# What a small three-helix binder needs on a SWIM-domain surface

The target is a SWIM-type domain-containing protein from a Thermoprotei archaeon. The structures and the effect of each sequence change are inferred computationally, from how a structure prediction model rates the interface, and not measured.

Target sequence: MEIRHHTESSIQVLLSRARRELKIREHLEMLERLHRWMKAQGYSPDTIYLYLNRSLLFLNYVEALGKKVDENRFKVLKLKRGYIKAIIRGYHGEGHTKVNLIDYCFSCSCPHHRFRKALCKHVLLLLELYAFLRNEARDLKLIENFLETYRSRLF

Starting binder sequence: MFFLIMMDYLHELFEEAKEKGNKKAMKIVLEAMEDLYSMMSEELNELKKNIDKAKDKEFTQFMINLLSIMLSEASQAIEYMRKALEQ

**Problem:** How does the starting design sit on the target?

**Solution:** It is a three-helix minibinder. The binder's first residues and helix 1 run along a groove with a greasy floor and charged rims. M1, F2, F3 and L4 meet the target around Y51 and E128, M6 and L10 rest near F58, and D8, Y9, E12 and E16 reach R73, K68, Y91 and K67. Helix 2 covers Y61 and L65, with E43 paired to R54. Helix 3 lies along the target helix containing L140.

Each mutant below is compared with the parent sequence, the best design at that point.

## M6→F with F62→I

Problem: M6 is in helix 1 of the binder and F62 in helix 3. Identify the impact of swapping both on the binding strength of this binder.

Solution: Predicted binding strength increases, plainly. F6 keeps the neighbors M6 has, the target's R54, S55 and F58. I62 stays on L140 but trades A131 and I143 for K141 and E144. An aromatic ring probably suits the spot beside F58, though the two swaps are not separated. Both carry forward into the parent sequence.

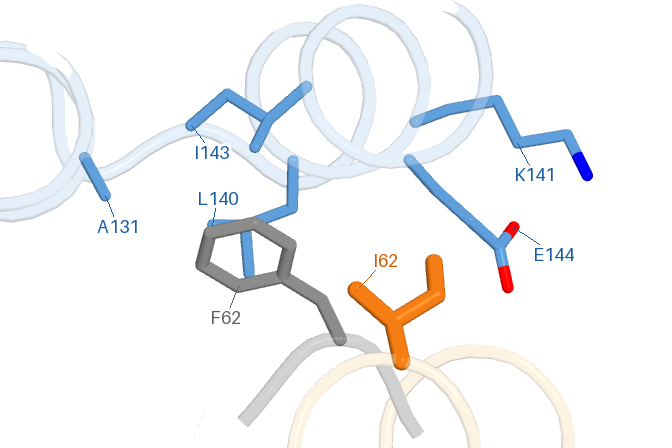
Close-up of F62→I, with target residues A131, L140, K141, I143 and E144 in blue, the old side chain gray and the new one orange. Dashes in these pictures mark polar contacts in a single prediction; the text follows the consensus of the predictions, so the two can differ.

## H11→Q with I62→M

Problem: H11 is in helix 1, and I62 is the new helix 3 residue. Should this mutant be prioritized when choosing which binders to make?

Solution: There is no particular reason to; predicted binding is unchanged. H11 only grazes the target's K121, while Q11 hydrogen-bonds to it. M62 keeps L140 and E144 and exchanges K141 for I143. Both side chains at 62 are nonpolar, which may be why the swap costs nothing visible. The parent sequence stays.

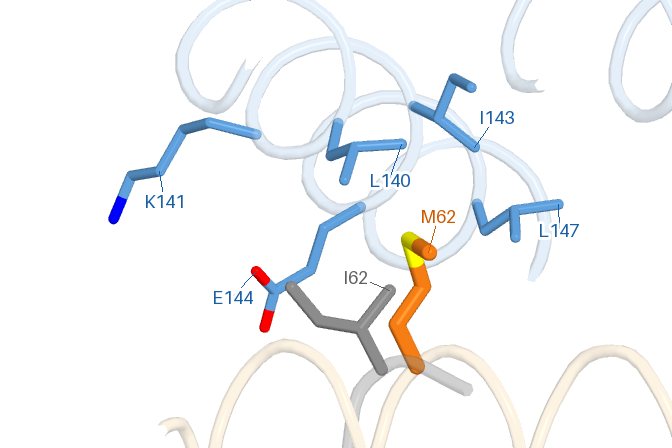
Close-up of I62→M, with target residues L140, K141, I143, E144 and L147.

## N50→I with K53→I

Problem: Both residues are in helix 2, and neither has a lasting contact with the target. Does this mutant represent an improvement in binding?

Solution: No; predicted binding is neither better nor worse. I50 now rests on the target's I3, and I53 grazes H5. Meanwhile F3 and L4 lose their backbone hydrogen bonds to E128. The new greasy contact may simply offset those losses. The parent sequence stays.

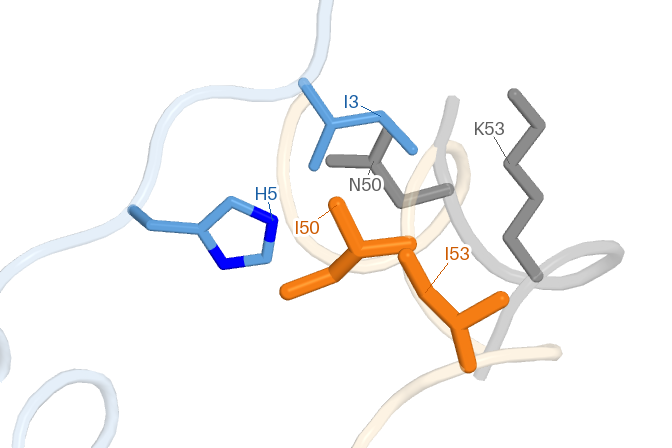
Close-up of N50→I and K53→I, with target residues I3 and H5 and the old binder laid onto the new pose.

## F6→V with I28→V

Problem: F6 is in helix 1 and I28 in helix 2; both become the smaller valine. Does the mutant gain or lose affinity for the target?

Solution: It loses affinity, and the predicted drop is large. V6 keeps F58 but gives up R54 and S55. V28 keeps L65 but gives up Y61. The binder also shifts on the target, and F3 and L4 lose their backbone hydrogen bonds to E128. Valine is probably too small to fill these spots, but the pair leaves open which swap does the damage. The parent sequence stays.

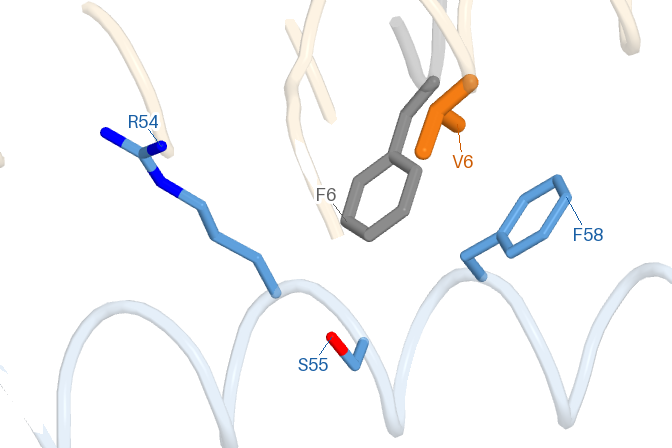
Close-up of F6→V, with target residues R54, S55 and F58.

## F3→N with A32→L

Problem: F3 opens helix 1, and A32 is in helix 2. Is this pair harmful or helpful?

Solution: Harmful, apparently, with a large predicted loss. F3's backbone hydrogen bond to E128 disappears, and N3 lies against R54 instead. L32 still touches Y61, as A32 does. The binder shifts, and L4 and I5 lose their backbone bonds to E128 as well. A polar side chain may suit the start of helix 1 poorly, or the bulkier L32 may push the helix away; the pair cannot say. The parent sequence stays.

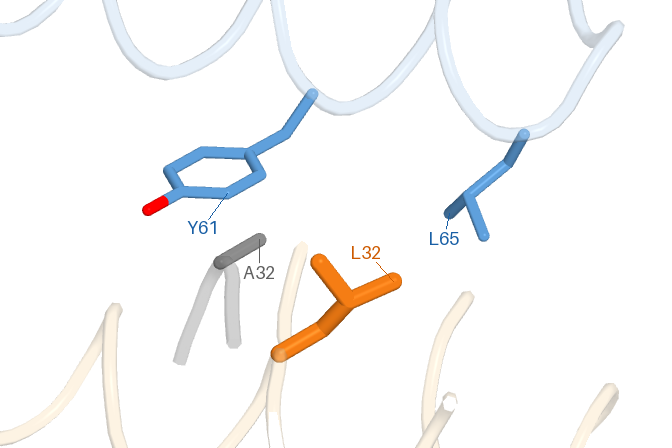
Close-up of A32→L, with target residues Y61 and L65.

## H11→Y with N65→K

Problem: H11 is in helix 1 and N65 in helix 3. Is this pair likely to be harmful to binding?

Solution: No, likely neutral by prediction. Y11 grazes K121 just as H11 does. K65 replaces a hydrogen bond to E144 with salt bridges to E144 and E148, a sensible match of opposite charges. Elsewhere L4 moves off E128 and I5 loses its backbone bond there, which may cancel the gain. The parent sequence stays.

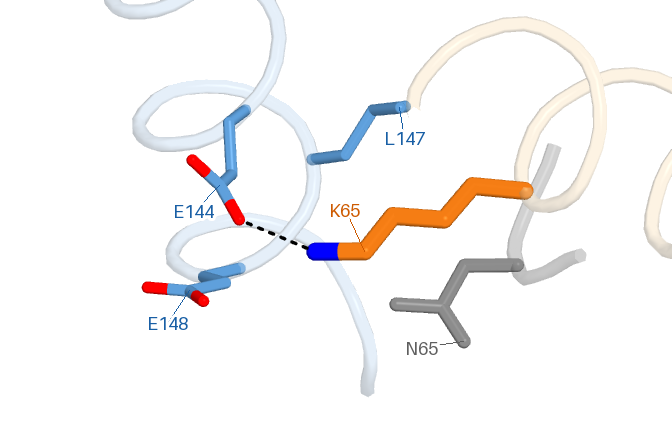
Close-up of N65→K, with target residues E144, L147 and E148.

## E12→D with E16→I

Problem: Both acids are in helix 1. Identify the impact of this pair on binding strength.

Solution: Predicted binding strength is unaffected. D12 keeps its hydrogen bond to the backbone of Y91 and forms a salt bridge with R73. I16 still rests on Y91 but loses the salt bridge E16 makes with K67. One charge pair gained and one lost may balance out. The parent sequence stays.

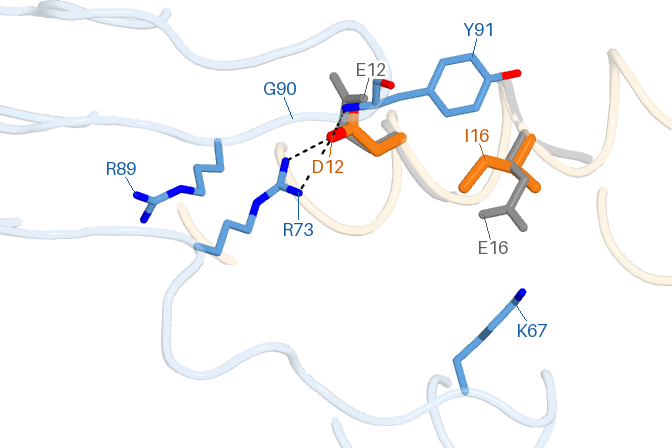
Close-up of E12→D and E16→I, with target residues K67, R73, R89, G90 and Y91.

## L4→N with M39→R

Problem: L4 is in helix 1 and M39 in helix 2. Should this mutant be prioritized for making?

Solution: No particular reason; binding is predicted to be unchanged. N4 gives up the greasy contact with L124 and L125 but keeps its backbone hydrogen bond to E128. R39 stays on L57 and leaves R54, a residue of like charge. The kept backbone bond may help position 4 tolerate a polar side chain. The parent sequence stays.

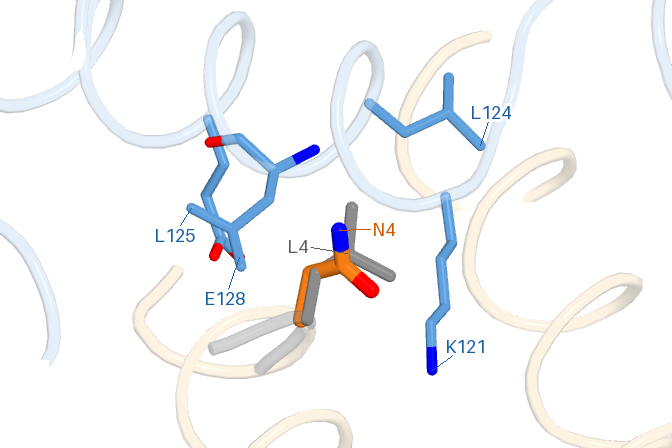
Close-up of L4→N, with target residues K121, L124, L125 and E128.

## A25→E with E43→F

Problem: Both residues are in helix 2. Does this mutant represent an improvement in binding?

Solution: No; it is predicted to be neither better nor worse. E25 settles against L65, which A25 only grazes. F43 loses the salt bridge with R54 and lies on L50 instead. A greasy contact may stand in for the lost charge pair. The parent sequence stays.

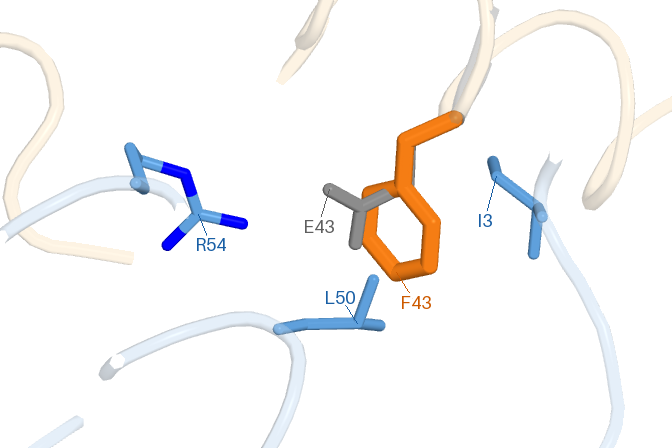
Close-up of E43→F, with target residues I3, L50 and R54.

## E12→H with V29→I

Problem: E12 is in helix 1 and V29 in helix 2. Does the mutant gain or lose affinity?

Solution: Neither; predicted affinity is unchanged. H12 keeps the hydrogen bond to the backbone of Y91 and still touches that ring, though it leaves R73 and G90. I29 stays on L65, as a similar greasy side chain should. The parent sequence stays.

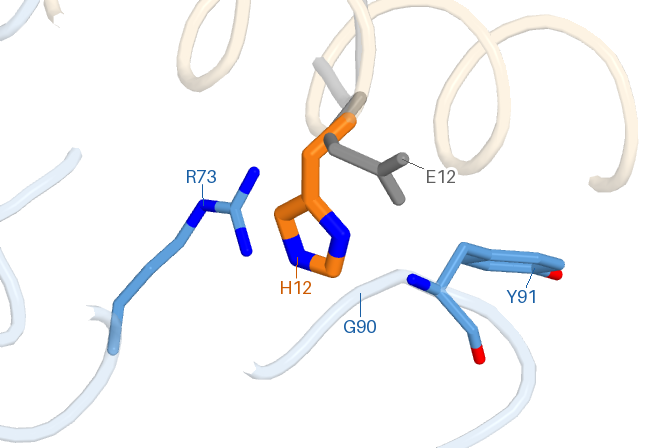
Close-up of E12→H, with target residues R73, G90 and Y91.

## D8→S with F59→K

Problem: D8 is in helix 1 and F59 in helix 3. Is this pair harmful or helpful?

Solution: Helpful, apparently, with a plain predicted gain. D8 gives up a salt bridge with K121 and contact with F74 and L125, while S8 hydrogen-bonds to R73. K59 keeps F59's contact with L140 and adds a hydrogen bond to N135. Lysine's long chain with a polar end may suit this mixed spot, but neither swap is tested alone. Both carry forward into the parent sequence.

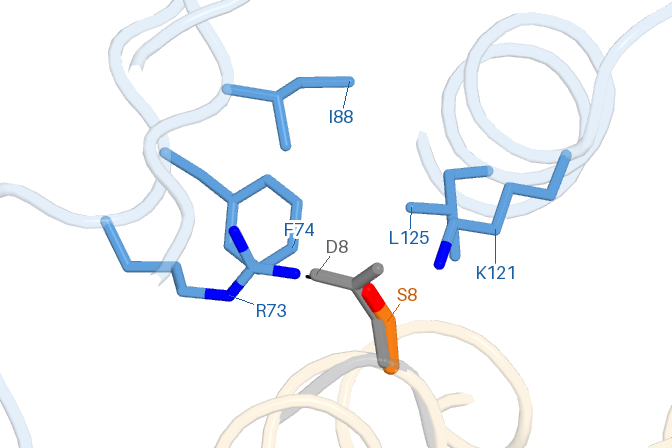
Close-up of D8→S, with target residues R73, F74, I88, K121 and L125.

## E12→A with V29→R

Problem: E12 is in helix 1 and V29 in helix 2. Is this pair likely to be harmful to binding?

Solution: Yes, likely harmful, with a large predicted loss. A12 has no lasting contact with the target, so the hydrogen bond to the backbone of Y91 goes. R29 still reaches L65, but nearby I28 and E31 let go of Y61. Alanine has no polar group to replace the lost bond, and a charged residue may sit badly by L65; the pair does not show which matters more. The parent sequence stays.

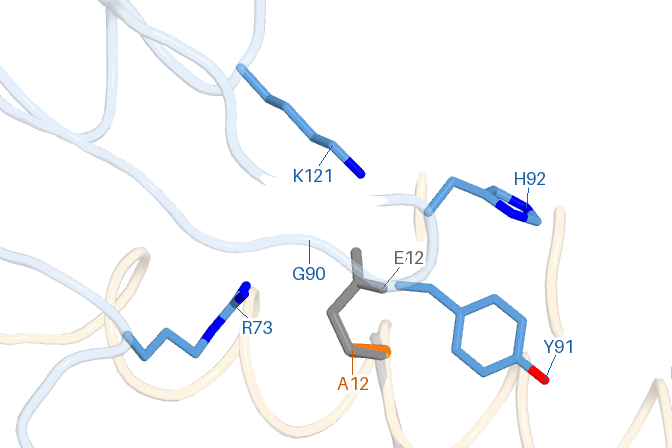
Close-up of E12→A, with target residues R73, G90, Y91, H92 and K121.

## L4→K with I62→V

Problem: L4 is in helix 1 and I62 in helix 3. Identify the impact of this pair on binding strength.

Solution: Predicted binding strength is unaffected. K4 keeps L4's contacts and its backbone hydrogen bond to E128, and also touches K121. V62 holds L140 and E144. Lysine's long carbon chain may replace much of leucine's greasy contact. The parent sequence stays.

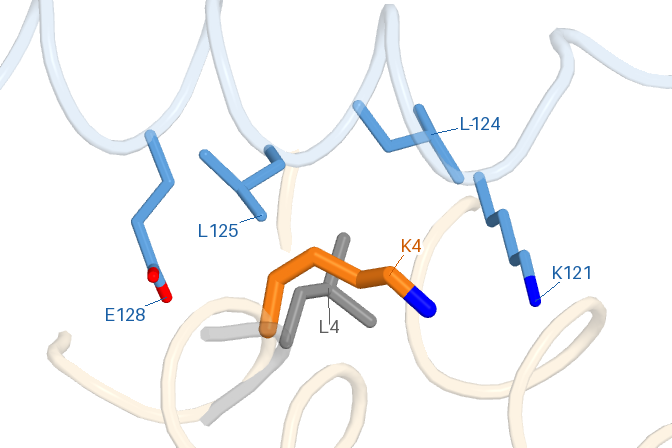
Close-up of L4→K, with target residues K121, L124, L125 and E128.

## L13→F with E43→Y

Problem: L13 is in helix 1 and E43 in helix 2. Should this mutant be prioritized for making?

Solution: No particular reason; predicted binding is unchanged. F13 reaches V62 and L65 as well as K67, as a larger side chain can. Y43 swaps the salt bridge with R54 for contact with L50. F2 loses its backbone bond to E128, which may offset the gain. The parent sequence stays.

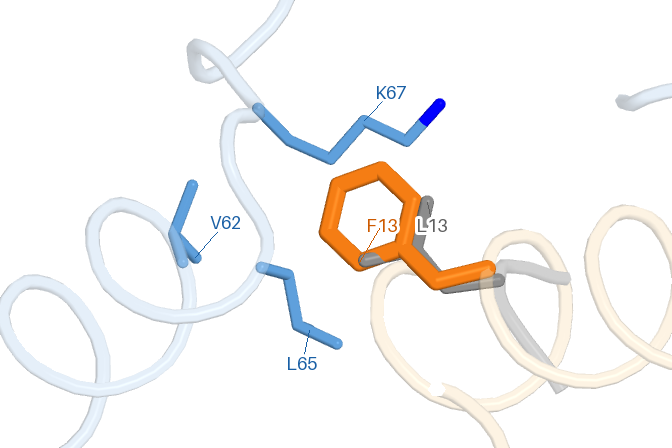
Close-up of L13→F, with target residues V62, L65 and K67.

## L10→N with D35→R

Problem: L10 is in helix 1 and D35 in helix 2. Does this mutant represent an improvement in binding?

Solution: No, a regression, and a large one by prediction. N10 only grazes F58, where L10 rests firmly. R35 still touches L57 and Y61 but loses D35's hydrogen bond to Y61. A polar side chain is probably a poor partner for F58, yet either swap could be responsible. The parent sequence stays.

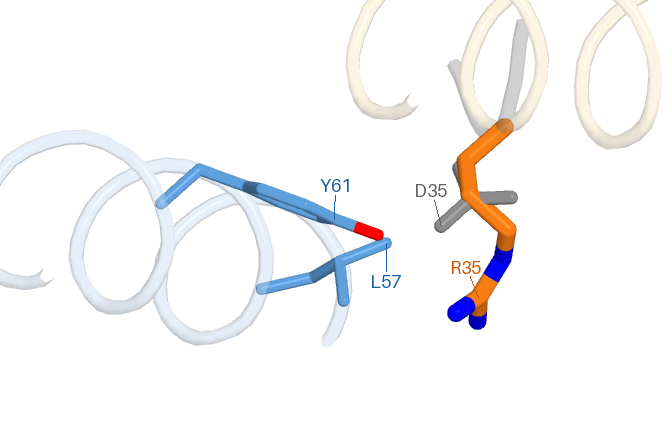
Close-up of D35→R, with target residues L57 and Y61.

## Y9→I with E46→D

Problem: Y9 is in helix 1 and E46 in helix 2. Does the mutant gain or lose affinity?

Solution: Neither; predicted affinity is unchanged. That is surprising, because I9 keeps F58 and R73 but loses V62, V69 and the hydrogen bond to the backbone of K68. D46, one carbon shorter, also loses the salt bridge with R4. The contacts do not explain why this costs nothing. The parent sequence stays.

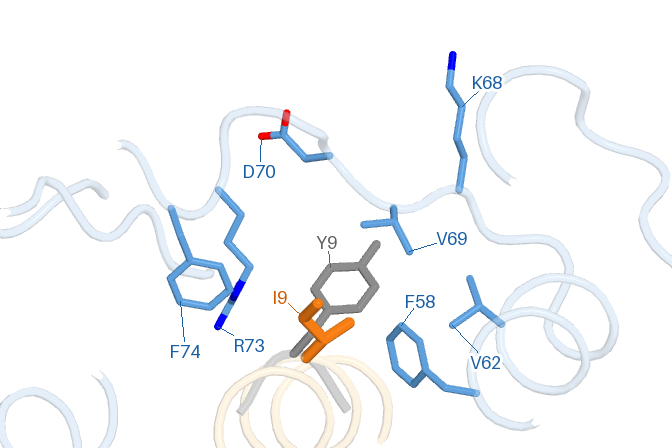
Close-up of Y9→I, with target residues F58, V62, K68, V69, D70, R73 and F74.

## E12→S with S72→F

Problem: E12 is in helix 1 and S72 in helix 3. Is this pair harmful or helpful?

Solution: Neither, apparently; predicted binding is unchanged. S12 keeps the hydrogen bond to the backbone of Y91 and adds one to R73. F72 has no lasting contact, while S72 merely grazes F155. A small polar side chain seems enough at position 12. The parent sequence stays.

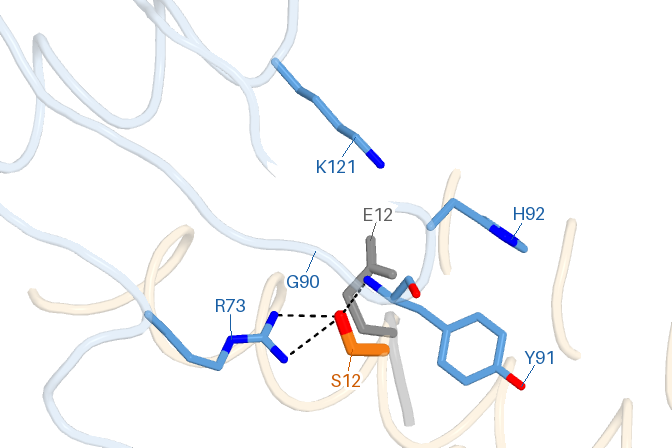
Close-up of E12→S, with target residues R73, G90, Y91, H92 and K121.

## The best design

Problem: Which sequence is best overall?

Solution: The best is the parent sequence carrying M6→F, F62→I, D8→S and F59→K, predicted to bind better than the starting design.

Final binder sequence: MFFLIFMSYLHELFEEAKEKGNKKAMKIVLEAMEDLYSMMSEELNELKKNIDKAKDKEKTQIMINLLSIMLSEASQAIEYMRKALEQ

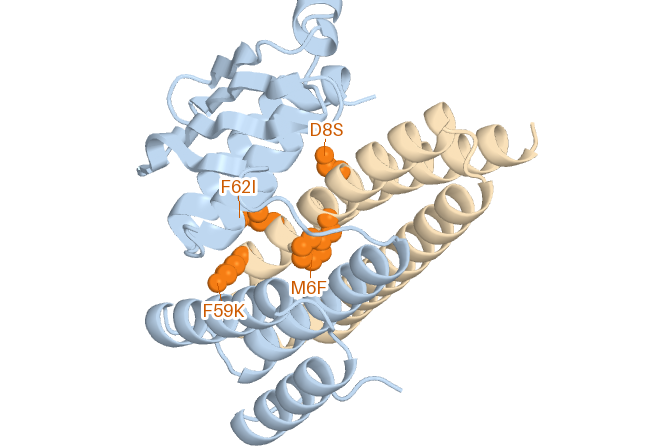
The whole final complex, target pale blue and binder pale orange, with the side chains that differ from the start as orange spheres.

## What this target wants from a binder

Problem: Which positions carry the interface, and what does each need?

Solution: The predictions favor a greasy first turn of helix 1, with F3 and its neighbors making backbone hydrogen bonds to E128. Position 4 is more forgiving, accepting N or K while its own backbone bond holds. Position 6 favors a large aromatic beside F58, and position 10 probably a greasy residue there too; the mutants with V6 and N10 fall sharply, though each carries a second swap.

Position 12 favors a side chain that can hydrogen-bond to the backbone of Y91: E, D, H and S all keep that bond and hold up, while the mutant with alanine, paired with V29→R, does not. In helix 2, the predictions favor keeping I28, A32 and D35 against Y61, and a greasy residue at 29 over L65. Position 43 is flexible, taking an acid for R54 or an aromatic for L50.

In helix 3, position 62 accepts I, M or V along L140, and K59 combines contact with L140 and a hydrogen bond to N135. S8, facing R73, arrives together with K59, so their shares of the gain are unknown.

What to avoid, with the same doubt about paired swaps: shrinking the greasy residues near F58 and Y61, placing polar ones against F58, and removing the hydrogen-bonding group at position 12.